# Mutating a minibinder against staphylobilin-producing heme oxygenase

The target is the staphylobilin-producing heme oxygenase of Bacillales.

Target sequence: MFIVTNTIRVKSGHGHELEERFRNPKTVHEFPGFVRMQLLKTQDTTDHEEYVVSTTWEGKEFFEKWVESDSFKGAHAKRRESKEPSTILGNSLHTYEVVVEHLPA

Starting binder: QLYPLSERTKRDLRNMAKSEIILEKMMGGSGEAYPVKMNQAEEYLREVRKEEGLPMSEKQIEDNADVMYDKGLEELMNQ

A model of the two together, with the target as the first chain:
Amino acid sequence: MFIVTNTIRVKSGHGHELEERFRNPKTVHEFPGFVRMQLLKTQDTTDHEEYVVSTTWEGKEFFEKWVESDSFKGAHAKRRESKEPSTILGNSLHTYEVVVEHLPA
Amino acid sequence: QLYPLSERTKRDLRNMAKSEIILEKMMGGSGEAYPVKMNQAEEYLREVRKEEGLPMSEKQIEDNADVMYDKGLEELMNQ
């Protein structure tokens, strides 16, 4: 199992906007090797709200294929044209191989 | 005109772009990425400018950030 996390810092008072976006239908769950996606809200933060988007894949190769599956040119063009900063202050991405797992009996 | 950034700074910007691009894709709903305008690349370049005393203009900061975003996208699409 391979896990990808994206830790997202959001301007205080705007976290519900991110939550609503992840409530909308997604197509990633139809992609080969997808296991789950969870939006986690970090508890007890100050000065900002923090979320973690966690995706679990059967292997790294499935995640890499998904990343390659679409063009970003349209989204990138809109990003360049925007003059208003997002309520997302920043993010960081980490990847993990699951090396030990314990399941309920 | 692009400012001639160090290889370390260019690498950091490409990696930052890749993480932003993956987030935009995770936020998308119908096979298209959701566009997110984050200023973290530009803020990083402002810190580099201040720390190293570089004569990099605001326009050069924007242009370098955009070019490195494109480089990050290219690397992800050709991995």

Every structure and binding outcome described here is computed, not measured.

## K25I

K25I, in the binder's first helix, is predicted to weaken binding sharply. The lysine lies against target W66, V67 and F72 and hydrogen-bonds to S69 and the W66 backbone. Isoleucine is shorter and cannot make those bonds, which may be why the mutant has no reliable placement.

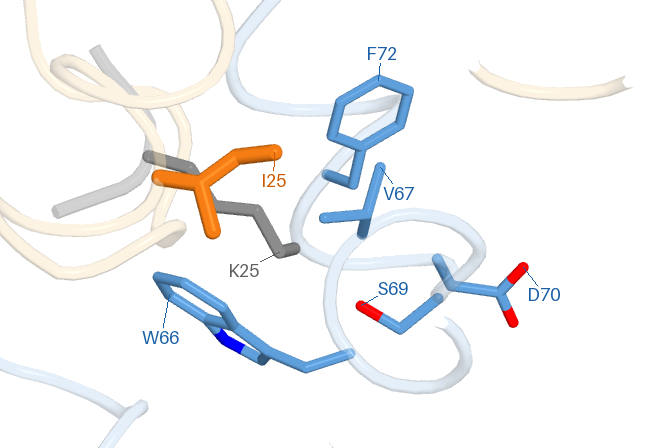
K25I, with the old side chain gray, the new one orange, and target residues, including W66, V67, S69 and F72, blue. Here and below, any dashes link polar atoms that lie close in one sampled model; the description keeps to bonds found in a majority of the models.

## L23M

L23M, also in helix 1, ranks higher and becomes the parent. Both side chains touch target N6 and I8, but methionine trades N91 for F22 and V53. Its flexible, unbranched chain probably reaches these hydrophobic residues more easily.

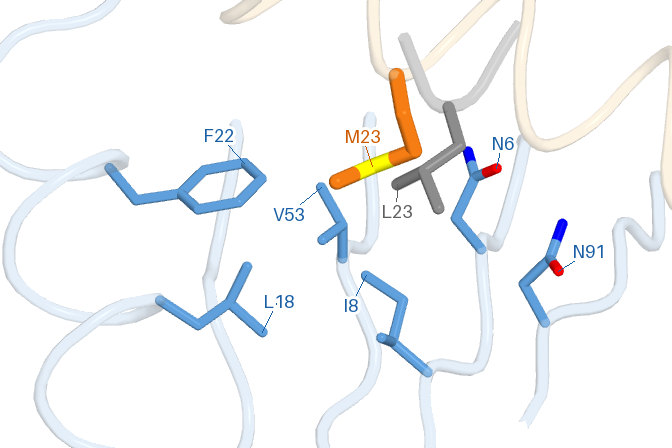
L23M among target N6, I8, F22, V53 and N91.

## G31E

With G31E, in the loop after helix 1, computed binding is essentially unchanged, and the parent stays. Glycine has no consistent partner, and glutamate only grazes target K78.

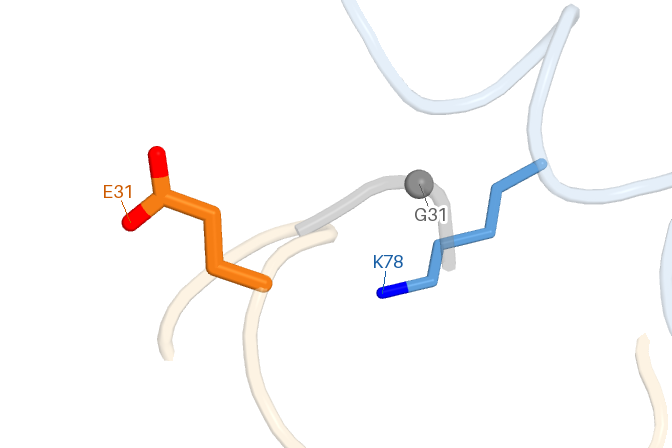
G31E near target K78, with the old binder overlaid on the new pose.

## K25M

K25M is strongly disfavored by the calculation. Methionine keeps target W66 and V67 and adds S71 and F72, but gives up the lysine's hydrogen bonds and its salt bridge to D70. The binder shifts, and its N15, M16 and S19 lose hydrogen bonds to the target's strands, a cost the new packing apparently cannot repay.

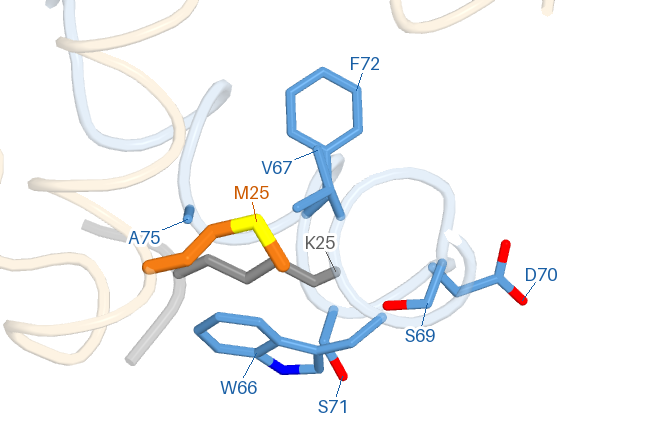
K25M beside target W66, V67, S69, D70, S71 and F72.

## K18Y+S19T

The helix 1 mutant K18Y+S19T ranks far lower. In the parent both residues touch target L93, and the serine hydrogen-bonds to target N6 and N91. The mutant yields no trustworthy complex. Added bulk may crowd these strands, but either mutation could be responsible.

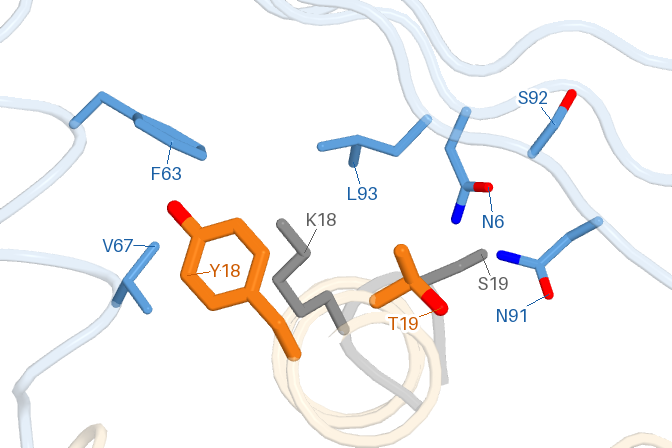
K18Y+S19T with target N6, N91, S92 and L93.

## L73F

L73F, in helix 3, ranks level with the parent and is not kept. The ring preserves leucine's contact with target F72 and adds H76, to no evident benefit.

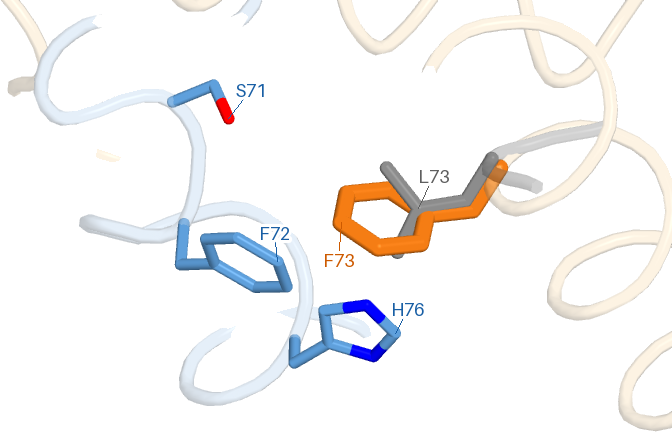
L73F next to target S71, F72 and H76.

## M27F

The loop mutation M27F makes little difference to predicted binding, so methionine stays. Phenylalanine still meets target F22 while exchanging P25 for R21, seemingly an even trade.

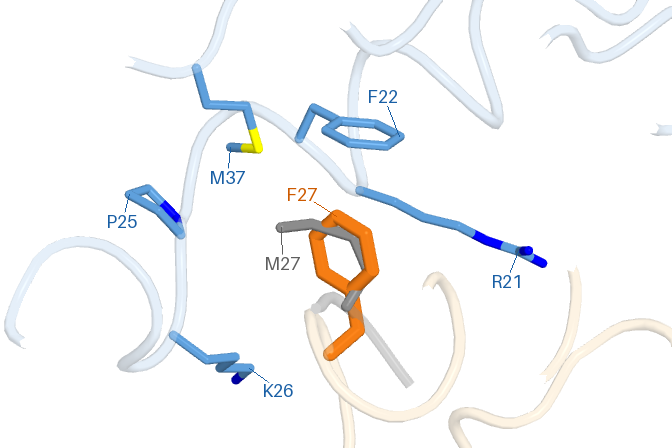
M27F with target R21, F22 and P25.

## I22K+L73P

Computed binding drops steeply with I22K+L73P, and the binder's position becomes uncertain. Lysine puts a charge where isoleucine nestles among target F63, W66 and L93. Proline replaces a leucine touching target F72 and may distort helix 3. Either could be enough.

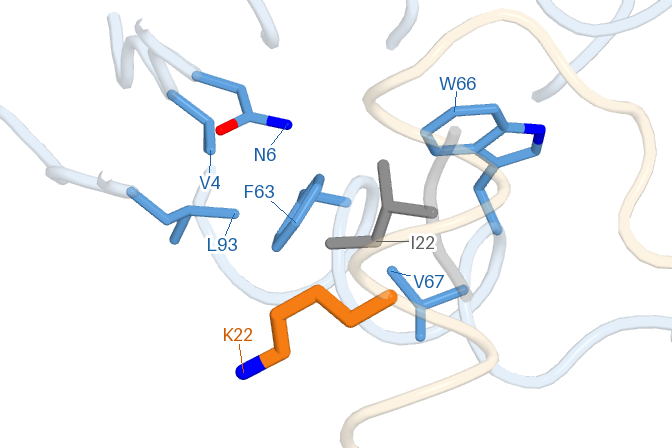
I22K among target F63, W66 and L93.

## Y34V

Y34V is neutral in the calculation and is set aside. Tyrosine and valine both merely brush target R21, so this loop side chain seems to contribute little in this parent.

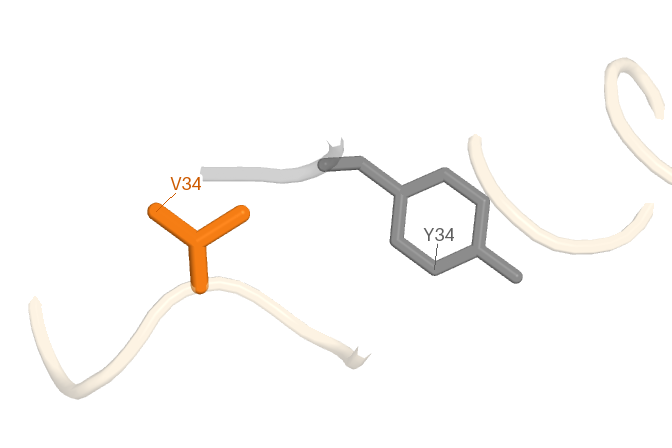
Y34V, with the old binder overlaid on the new pose and no target residue near enough to draw.

## K25M+M26Q

K25M+M26Q is predicted to strengthen binding, and both mutations join L23M in the parent. Binder M25 gives up lysine's polar contacts and rests against target W66, F72 and H76. Binder Q26 retains the old methionine's contact with target W66 and backbone bond to K26, adds F22 and M37, and hydrogen-bonds to T55, which methionine only touched.

K25M alone ranks far lower on the same parent, so M26Q makes the difference, perhaps by fixing the end of the helix through its amide. Whether it would help without K25M is untested.

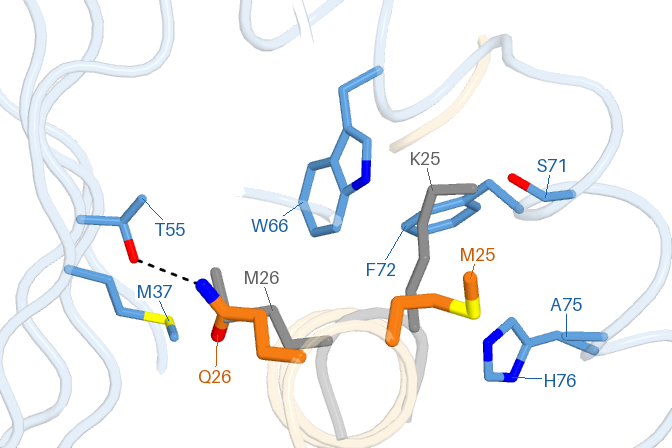
K25M+M26Q with target M37, T55, W66, F72 and H76.

## E42Q+L73Y

E42Q+L73Y falls far below the new parent. In helix 2, the neutral glutamine loses glutamate's salt bridge to target R79, while in helix 3 tyrosine engages target H76 more fully than leucine. The binder moves, breaking hydrogen bonds from its N15 and M16 to target L93 and N91. The lost charge pair is a plausible cause, but so is the larger ring.

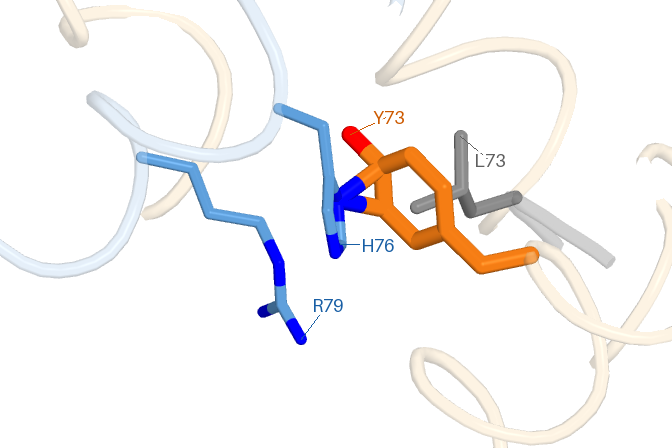
L73Y beside target H76 and R79.

## G31K+Y34R

The calculation disfavors G31K+Y34R. In this parent, binder Y34 lies across target E17, E20 and R21. Arginine keeps only R21, bringing like charges together, and binder K31 finds no steady partner where glycine skimmed R21. Repulsion and lost packing may both contribute, though the mutations cannot be judged separately.

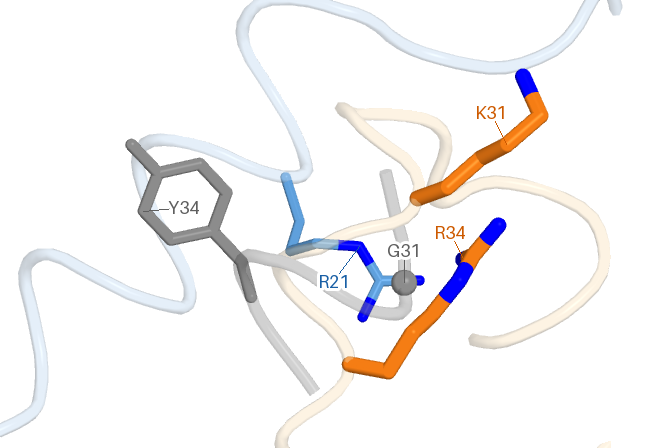
G31K+Y34R near target R21, with the old binder overlaid on the new pose.

## G31E on L23M+K25M+M26Q

G31E now raises computed binding and is carried forward. Where glycine only skims target R21, glutamate forms a salt bridge with target R80. That bridge is absent from the earlier G31E mutant, suggesting that the charge helps only when the loop is placed to use it. Contacts also change elsewhere: binder M25 gains target A75, while binder M23 loses N6 and V53.

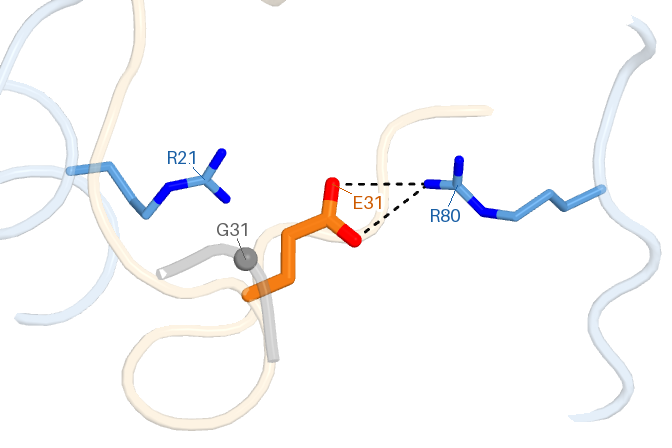
G31E with target R21 and R80.

## K37Y

K37Y, further along the loop, ranks lower. Lysine lies along target E84 and S86, with a salt bridge to the first and a backbone hydrogen bond to the second. Tyrosine holds neither, so the charge probably helps tether this stretch.

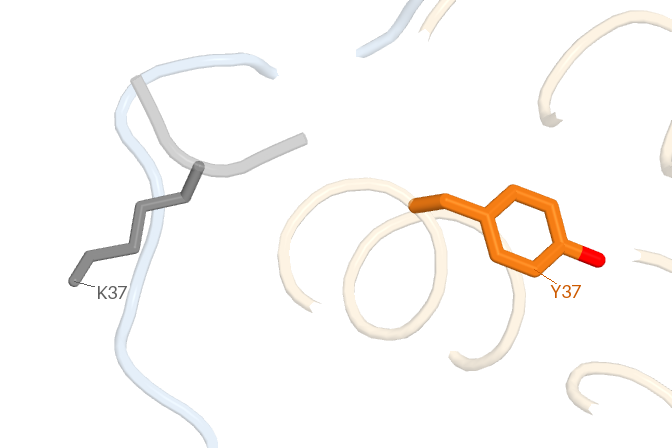
K37Y, with the old binder overlaid on the new pose and no target residue within drawing range.

## P35I

Computed binding goes down with P35I. Proline rests on target E17, whereas isoleucine hardly reaches R21, and helix 1 loses some packing. The rigid proline may help shape the loop.

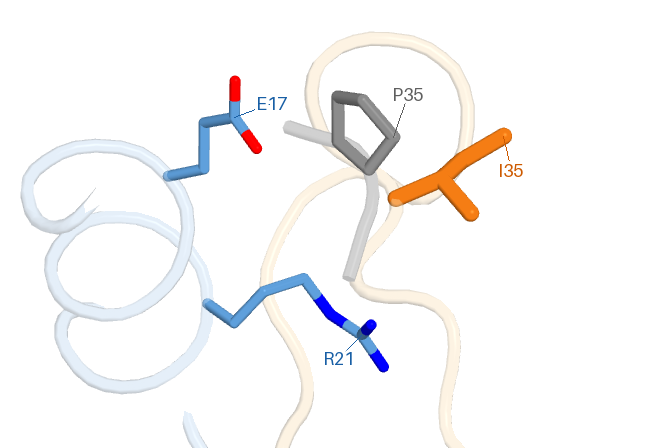
P35I near target E17 and R21.

## G28Y

G28Y is predicted to weaken binding greatly. Just past helix 1, glycine's backbone hydrogen-bonds to the backbones of target R21 and N24. Tyrosine leans on R21 without those bonds, and the binder shifts, losing hydrogen bonds to target N91 and L93. So close a backbone approach probably leaves no room for a ring.

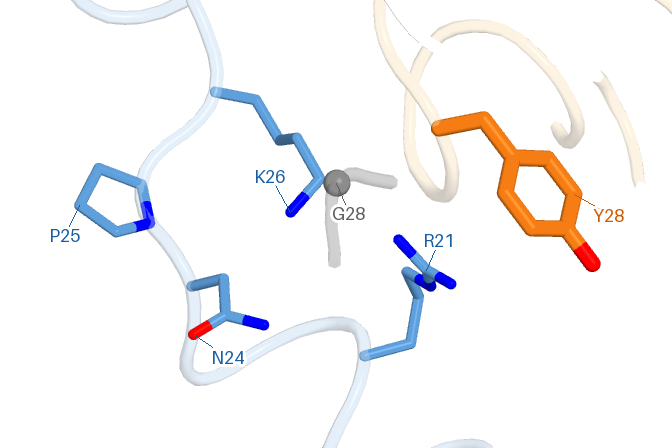
G28Y with target R21, N24, P25 and K26.

## L23M+K25M+M26Q+G31E

The best design carries L23M+K25M+M26Q+G31E. It ranks far higher than the start, and its interface is predicted with confidence.

Final binder: QLYPLSERTKRDLRNMAKSEIIMEMQMGGSEEAYPVKMNQAEEYLREVRKEEGLPMSEKQIEDNADVMYDKGLEELMNQ

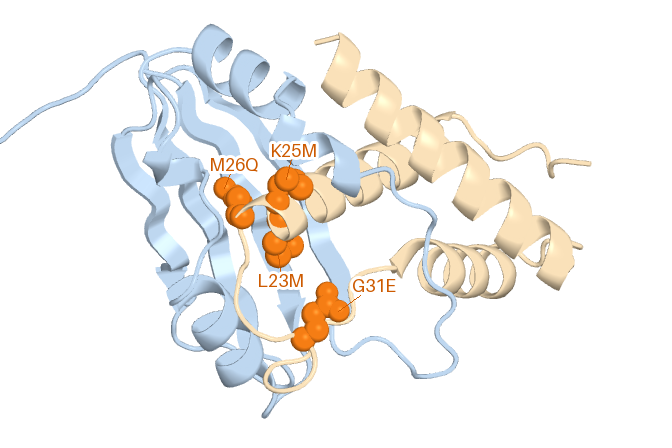
The final complex, with the target pale blue, the binder pale orange and the mutated side chains as orange spheres.

## What the predictions favor

Along helix 1, the predictions favor hydrophobic side chains: binder I22 against target F63, W66 and L93, and binder M23 against I8 and F22. Binder M25 suits target W66 and F72 when accompanied by binder Q26, which bonds to target T55. Without that glutamine, lysine is much preferred at position 25. Binder N15, M16 and S19 hydrogen-bond to the target's strands, and shifted poses that lose bonds here rank far lower.

In the binder's loop, the calculation prefers glycine at 28, proline at 35, and complementary charges, with E31 facing target R80 and K37 facing target E84. Phenylalanine at 27 or 73 brings no predicted gain.

Changes to avoid are bulk at 28 and an aromatic in place of K37. On the weaker evidence of paired mutations, the predictions also argue against enlarging 18 and 19, a charge at 22, proline or tyrosine at 73, positive charges at 31 and 34, and neutralizing E42.